The target is a DUF3658 domain-containing protein from Pseudomonadota.

Target sequence: MSSTDALDNFILDAVDSSWQKVAMVVAKAITDQGLEFPKSEDDAEFVASRIRLLVQAGHLEAAGDVSNWRFSEIRRAAISAGAA

Starting binder sequence: NNEEEKGKSEIDEEELKKKIKEFLKNLDEIKSPKELLEKMNKFIDKYLKNYLDDKHFDLLVEFYKLQEDSKQGKEISLEEIKEVIRKLFNKILQ

This is the structural model for those sequences.
């Protein structure tokens, strides 16, 4: 399992159907000792980029401007892949 | 009327200040690092979800690092946890 896959799963597991500040999810991810991050990037910005991709893919919903992650919220999309 | 748009969930600042003061008053009654971390997590989730943003990010990271160290069995003193909590609360009250 790639480190990117592990981070995506961490994000999805940390977020439920209730709105949550993106900054809180980022803080949890970059402090989790089971995750690895690219050495050439800011860890927080890397997590934020994964969150934006998960929103674009339809797995998460965003409130506010997700490009400005320090001031936005996310939740699990109402219907995610595999839900019935 | 003067409408100050601070956000979608208007938390009464007077009530939040009261809750912070109550938490601080009870700090000396908490005897274990794990208990203090748990109580602070509950406080954050209940009262601070709509307040913790960019300005508080570094202190929030410090708090979660202490929590992760505690989960790994590292010895964390009550005073270390209290210091981070006091810094975070001071930042919120500014």
């Amino acid at each position: 399992m790639s480190s990117t896959d592990a981070l995506d799963n961490f994000i999805l597991d940390a977020v439920d159907s209730s709105w949550q500040k993106v900054a809180m999810v980022v803080a949890k991810a970059i402090t989790d000792q089971g995750l690895e991050f690219p050495k050439s990037e800011d860890d927080a910005e890397f997590v934020a980029s994964r969150i934006r991709l998960l929103v674009q893919a339809g797995h998460l919903e965003a409130a506010g401007d997700v490009s400005n992650w320090r001031f936005s919220e996310i939740r699990r999309a109402a219907i995610s892949a595999g839900a019935a | 009327n003067n409408e100050e748009e601070k956000g979608k969930s208007e938390i009464d600042e007077e009530e939040l200040k009261k809750k912070i003061k109550e938490f601080l008053k009870n700090l000396d009654e908490i005897k274990s690092p794990k208990e203090l971390l748990e109580k602070m997590n509950k406080f954050i989730d209940k009262y601070l979800k709509n307040y913790l943003d960019d300005k508080h990010f570094d202190l929030l990271v410090e708090f979660y690092k202490l929590q992760e160290d505690s989960k790994q069995g590292k010895e964390i003193s009550l005073e270390e946890i209290k210091e981070v909590i006091r810094k975070l609360f001071n930042k919120i009250l500014q």

Every structure and every effect on binding described here is a computer prediction, with nothing measured.

Q: What happens when the binder's Asn50 is changed to Ser and Glu68 to Leu?

A: Predicted affinity is about the same. Leu68 removes a negative charge near the target's Asp32 and rests against Gln33, while position 50 stays at the edge of the interface. However, the binder's Phe57 and Val61 lose contact with target Ile30 and Thr31, respectively, which may offset any benefit. The starting design remains the baseline, the best design so far.

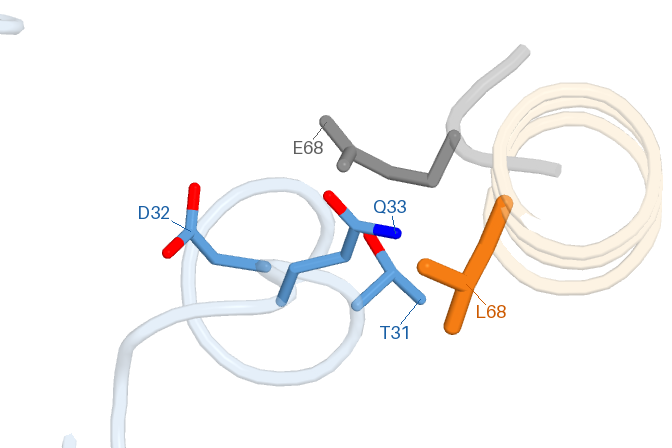
Binder Glu68 to Leu near Thr31, Asp32 and Gln33, with the old side chain gray, the new one orange and target residues blue. The close-ups each come from a single predicted structure, whose polar contacts are dashed; the text goes by what most predictions agree on, which may be fewer bonds.

Q: How does a variant with Asn50 to Tyr, Phe57 to Trp and Gln72 to His compare?

A: The calculation shows no clear preference. Tyr50 lies against the target's Ser18, Trp19 and Gln20, and His72 hydrogen-bonds to Gln33. Trp57 bonds to the backbone of target Ala23 but gives up the phenylalanine's contacts with Val26 and Trp69. Gains and losses may cancel, and the baseline stays.

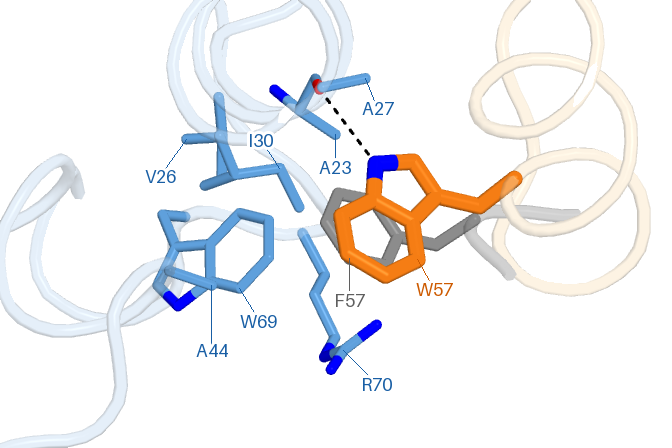
Phe57 to Trp, with target Ala23, Val26, Ala27, Ile30 and Trp69.

Q: What about Ile44 to Met, Asn50 to Gly and Gln72 to Asn?

A: Predicted affinity rises. In the binder's second helix, flexible Met44 packs against target Met24, which isoleucine only grazed. Asn72 hydrogen-bonds to target Gln33, while Gly50 remains peripheral. The binder's Leu52 and Asp53 also settle against target Met24 and Lys21, respectively. No single change can be credited, and all three enter the baseline.

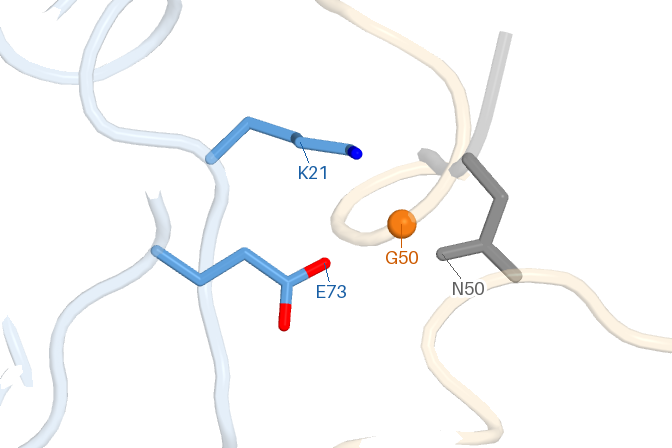
Asn50 to Gly beside target Lys21 and Glu73.

Q: What follows from Glu3 to Trp together with Glu68 to Leu?

A: The modelled interface deteriorates. Trp3 finds no stable partner, although it removes a charge near target Glu61. In this baseline, Glu68 hydrogen-bonds to the backbone of target Gln33, which leucine's side chain cannot do. That loss may outweigh relief from repulsion by Asp32, and neither change is kept.

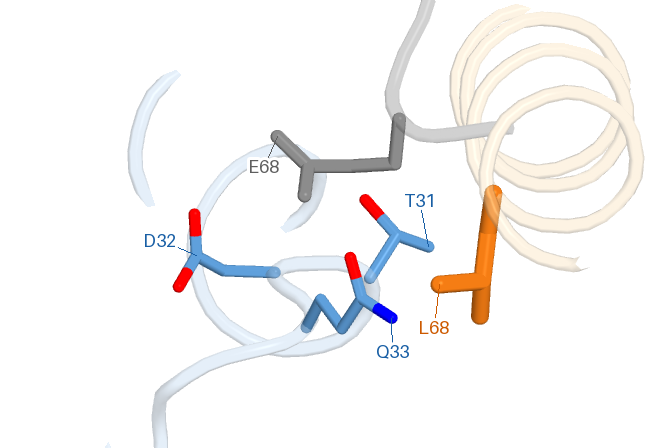
Glu68 to Leu beside target Thr31, Asp32 and Gln33.

Q: Suppose Phe57 becomes Tyr and Tyr64 becomes Trp, both in the binder's third helix. What is the result?

A: Predicted affinity falls sharply. Phe57 covers a nonpolar patch formed by the target's Ala23, Val26, Ala27, Ile30 and Trp69. Tyrosine loses Val26 and Ile30, perhaps because its hydroxyl fits poorly there. Trp64 keeps the old contacts and adds target Met24, but its bulk may disturb the fit. The baseline stands.

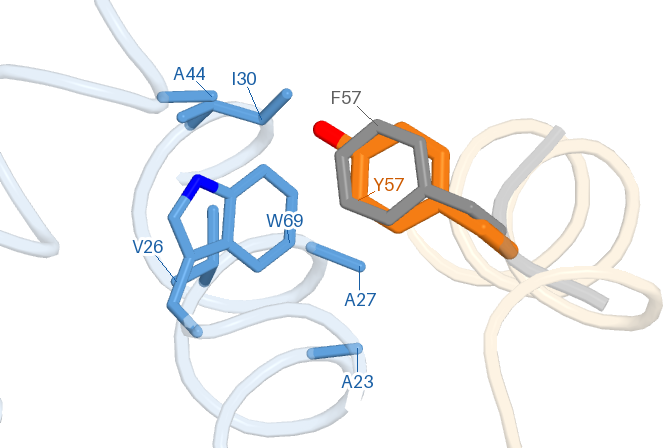
Phe57 to Tyr among target Ala23, Val26, Ala27, Ile30 and Trp69.

Q: What does Glu62 to Gln do on its own?

A: Predicted affinity is essentially unchanged. Neither side chain makes lasting contact with the target, so this charge appears to matter little. The baseline keeps Glu62.

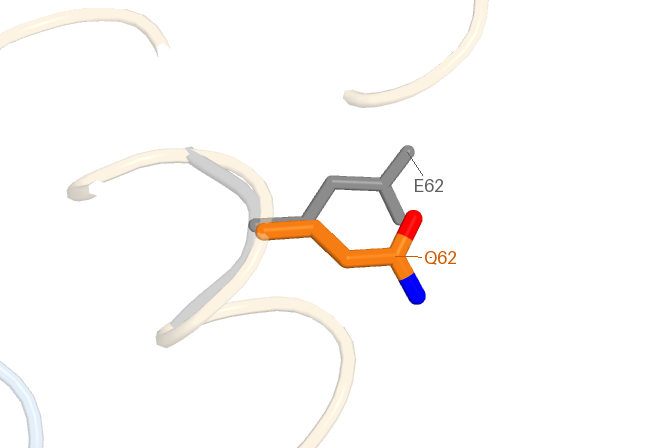
Glu62 to Gln, with no target residue near enough to draw.

Q: How does the binder fare with Leu60 to Met and Glu68 to Ser?

A: The pair is favored by the calculation. Ser68 removes the charge beside target Asp32 and hydrogen-bonds to Gln33 and the backbone of Thr31. A small hydroxyl plausibly suits this spot because it bonds without repulsion. Met60 trades target Ala27 for Ala23 while keeping Met24, though the binder's Met44 and Leu52 slip off Met24. Both changes are carried forward.

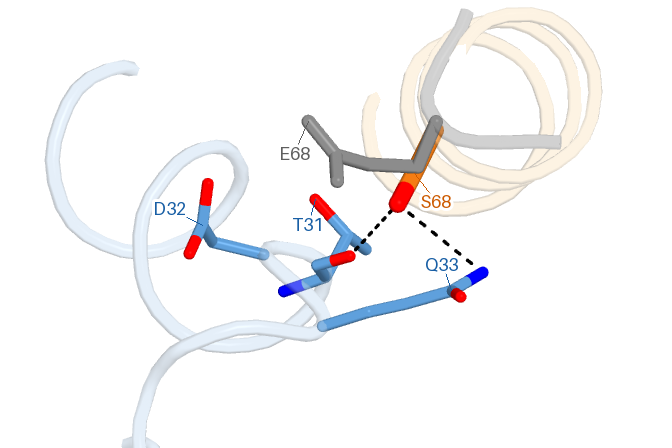
Glu68 to Ser, with target Thr31, Asp32 and Gln33.

Q: What if Leu52 and Tyr64 both become Val?

A: The variant is strongly disfavored by the calculation, which finds no reliable bound arrangement. In the baseline, Tyr64 spans the target's Ala27, Lys28 and Thr31, while Leu52 only brushes the area around Met24. Short, branched valine probably cannot replace the ring, but new contacts cannot be assessed. Both changes are dropped.

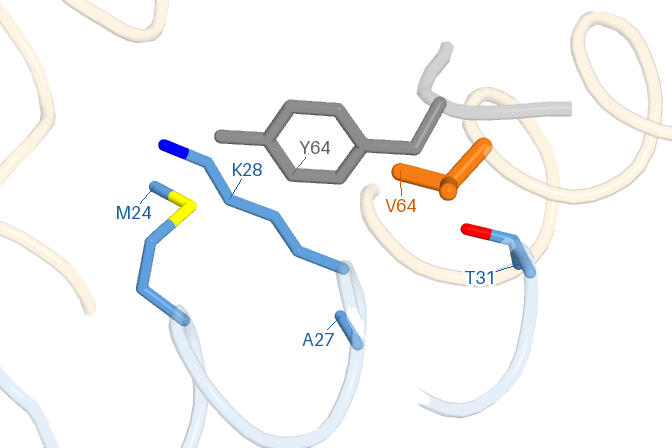
Tyr64 to Val, with target Met24, Ala27, Lys28 and Thr31.

Q: Near the binder's N-terminus, what comes of Gly7 to Ser and Ser9 to Ala?

A: Together they are expected to enhance affinity. Neither loop position had a steady partner before. Now Ser7 hydrogen-bonds to Glu73 on a target strand, and Ala9 lightly touches Trp19 and Glu73. The binder's Met44 and Leu52 also return to target Met24. The loop may supply an extra anchor, and this variant becomes the baseline.

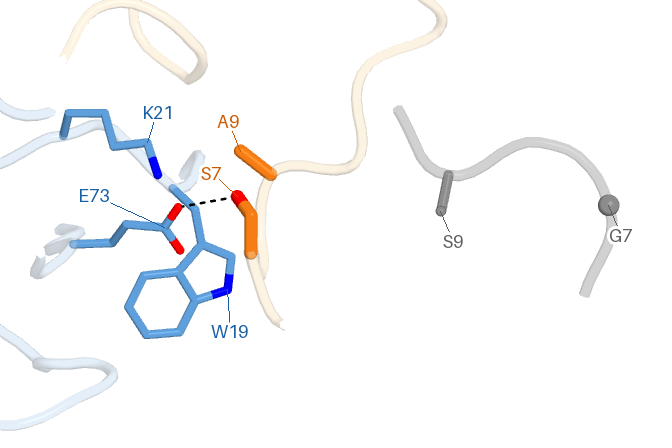
Gly7 to Ser and Ser9 to Ala near target Trp19, Lys21 and Glu73, with the old binder overlaid on the new pose.

Q: What is the effect of Tyr64 to Gly with Lys65 to His?

A: Predicted affinity is much lower. Gly64 loses the ring's packing on target Ala27, Lys28 and Thr31, and His65 only skims Thr31, where lysine lay against it. The binder's Ser68 also loses its bond to the Thr31 backbone. Glycine probably leaves a gap and may loosen the helix. The baseline is retained.

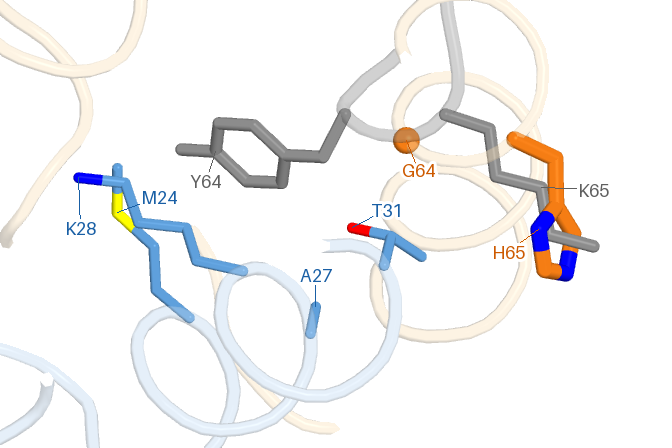
Tyr64 to Gly and Lys65 to His, facing target Met24, Ala27, Lys28 and Thr31.

Q: How do Gly50 to Asp, Leu52 to Asp and Asp53 to Trp affect the design?

A: These loop changes are expected to reduce affinity. Asp52 abandons leucine's nonpolar contact with target Met24, and Trp53 only grazes Lys21, against which aspartate packed. Asp50 brings a negative charge near target Glu73. The loop's chemistry seems less well matched, and none of the changes is adopted.

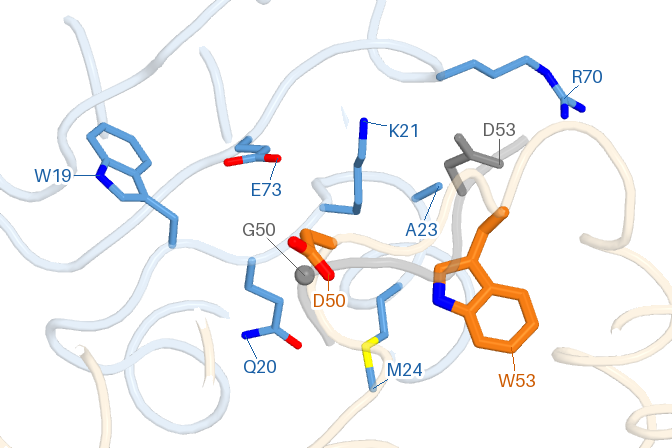
Asp53 to Trp and Gly50 to Asp near target Lys21, Ala23, Met24 and Glu73.

Q: What does the calculation make of Asp53 to Phe and Phe57 to Gln?

A: Predicted affinity drops steeply, and the binder cannot be placed with confidence. Polar glutamine is probably a poor substitute for the ring on the target's nonpolar patch, and Phe53 removes a negative charge beside target Lys21. Either could be responsible. The baseline holds.

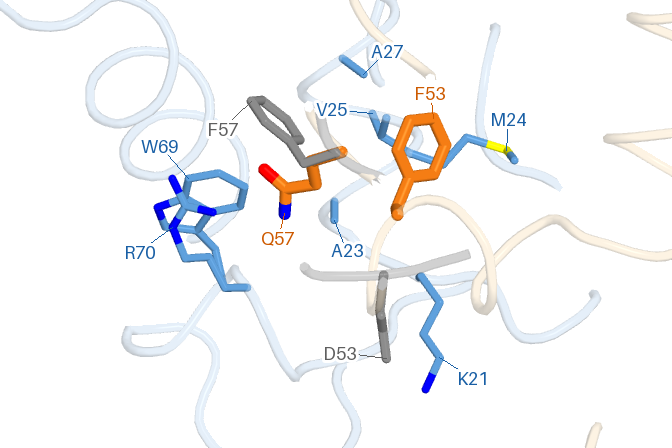
Phe57 to Gln and Asp53 to Phe, overlaid on the earlier pose near target Lys21, Ala23, Ala27 and Trp69.

Q: Where do Met44 to Glu and Leu52 to Met leave the binder?

A: Predicted affinity is lower. Both positions still touch target Met24, but Glu44 puts a charge against that nonpolar side chain. The binder's Asp45 also loses its salt bridge to target Lys28, and Lys49 its hydrogen bond to target Ser18. These losses may explain the decline, and the variant is set aside.

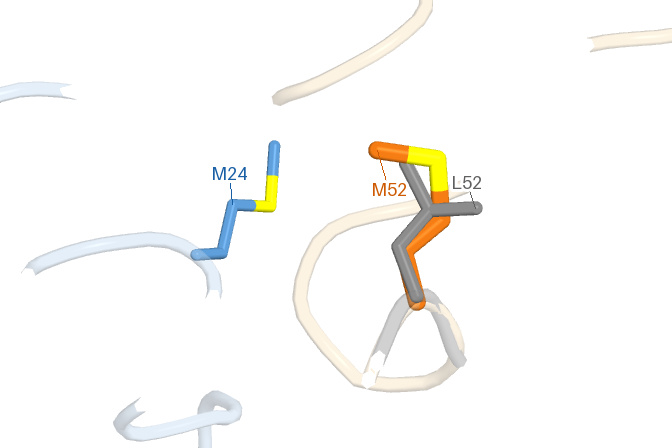
Leu52 to Met next to target Met24.

Q: What happens with Asp53 to Glu and Val61 to Ile?

A: The modelled interface deteriorates markedly. Glu53 keeps the charge but loosens the contact with target Lys21. Ile61 retains target Ala27 and Thr31 and adds Ile30, while the binder's Met44 leaves Met24 and Lys49 loses its bond to Ser18. The longer side chains may shift the binder, but the contacts do not fully explain so large a decline. The baseline is unchanged.

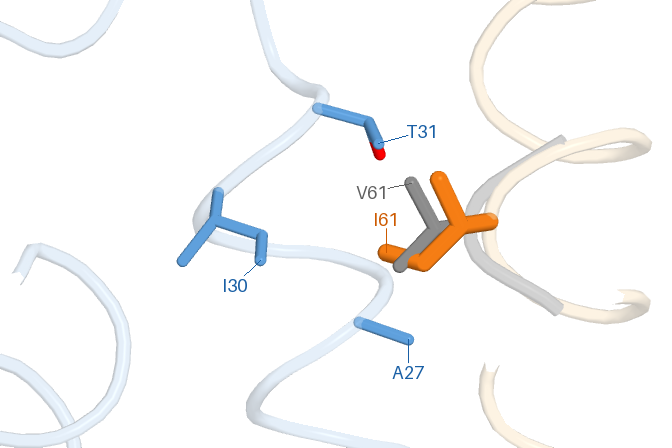
Val61 to Ile against target Ala27, Ile30 and Thr31.

Q: And if Leu52 becomes Lys while Lys65 becomes Val?

A: The calculation strongly disfavors the pair and yields no dependable pose. Lys52 would put a positive charge where leucine meets target Met24, close to Lys21. Val65 may be too short to reach target Thr31 as lysine does. These explanations are tentative, and neither change is kept.

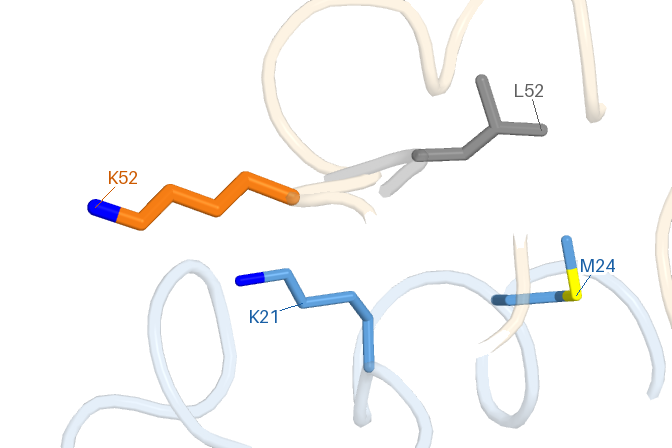
Leu52 to Lys, superimposed on the earlier pose beside target Lys21 and Met24.

Q: What does Asp54 to Gly do alone, at the start of the third helix?

A: The modelled interface improves. Aspartate packed against target Arg70 and Phe71 and formed a salt bridge with Arg70. Glycine gives these up but makes a backbone-to-backbone hydrogen bond with Arg70, and the binder's Asp53 and Lys55 now pack on Phe71. Removing the side chain seems to allow a closer approach that is worth more than the salt bridge. Gly54 joins the baseline.

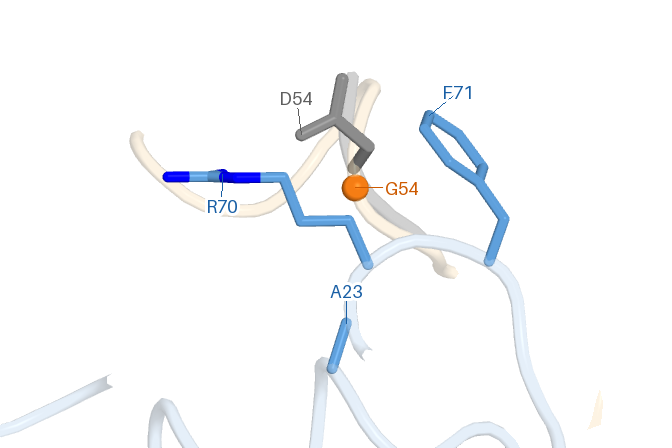
Asp54 to Gly near target Ala23, Arg70 and Phe71.

Q: What is the outcome of Tyr64 to Gln by itself?

A: Predicted affinity falls. Glutamine still reaches the target's Lys28 and Thr31 but loses Met24 and Ala27, and the binder's Leu52 also leaves Met24. This single change suggests that the ring's broad surface matters, consistent with the other variants at position 64. Tyrosine stays.

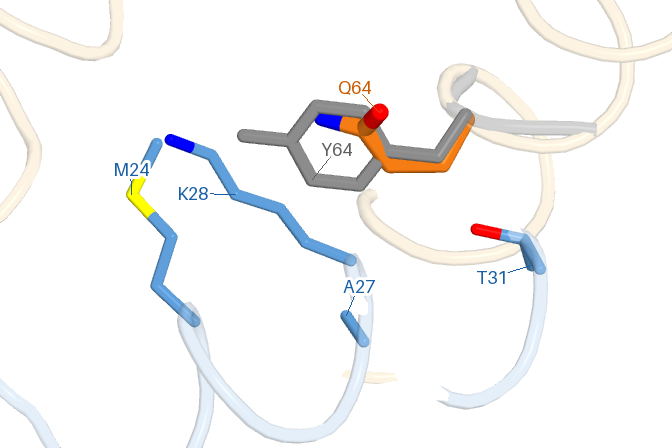
Tyr64 to Gln, with target Met24, Ala27, Lys28 and Thr31.

The best design overall is the baseline that gained Gly54. Its predicted affinity is far higher than that of the starting design, and its interface is modelled with confidence. It carries Ser7, Ala9, Met44, Gly50, Gly54, Met60, Ser68 and Asn72.

Final binder sequence: NNEEEKSKAEIDEEELKKKIKEFLKNLDEIKSPKELLEKMNKFMDKYLKGYLDGKHFDLMVEFYKLQSDSKNGKEISLEEIKEVIRKLFNKILQ

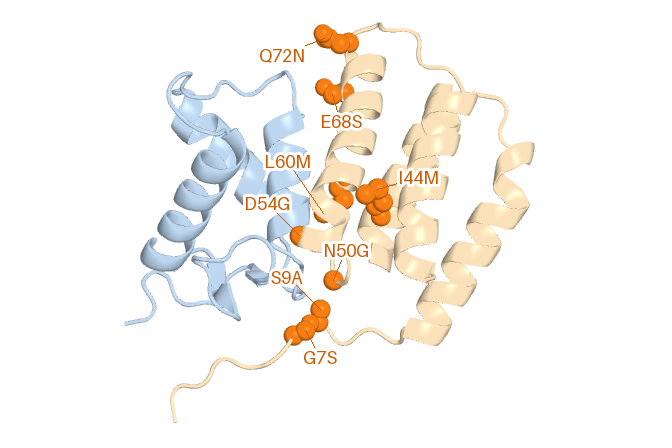
The final complex, with the target pale blue, the binder pale orange and side chains that differ from the start as orange spheres.

Against this target, the predictions favor a binder helix that covers the surface from target Ala23 to Thr31. Binder Phe57 sits on the nonpolar patch and Tyr64 spans Met24, Ala27, Lys28 and Thr31, supported by Met60, Val61 and Lys65. Nonpolar side chains at binder positions 44 and 52 suit target Met24.

Around that core, the predictions favor compact polar residues: binder Ser68 and Asn72 for target Gln33, Asp53 beside Lys21, Asp45 opposite Lys28, and Ser7 for Glu73. Glycine at binder position 54 suits the backbone contact with target Arg70.

Replacing Tyr64, putting Tyr or Gln at 57, enlarging Asp53, shortening Lys65, or placing a charge at 44 or 52 all appear best avoided. Of these, only Tyr64 to Gln is tested alone, so the other warnings rest on combined changes.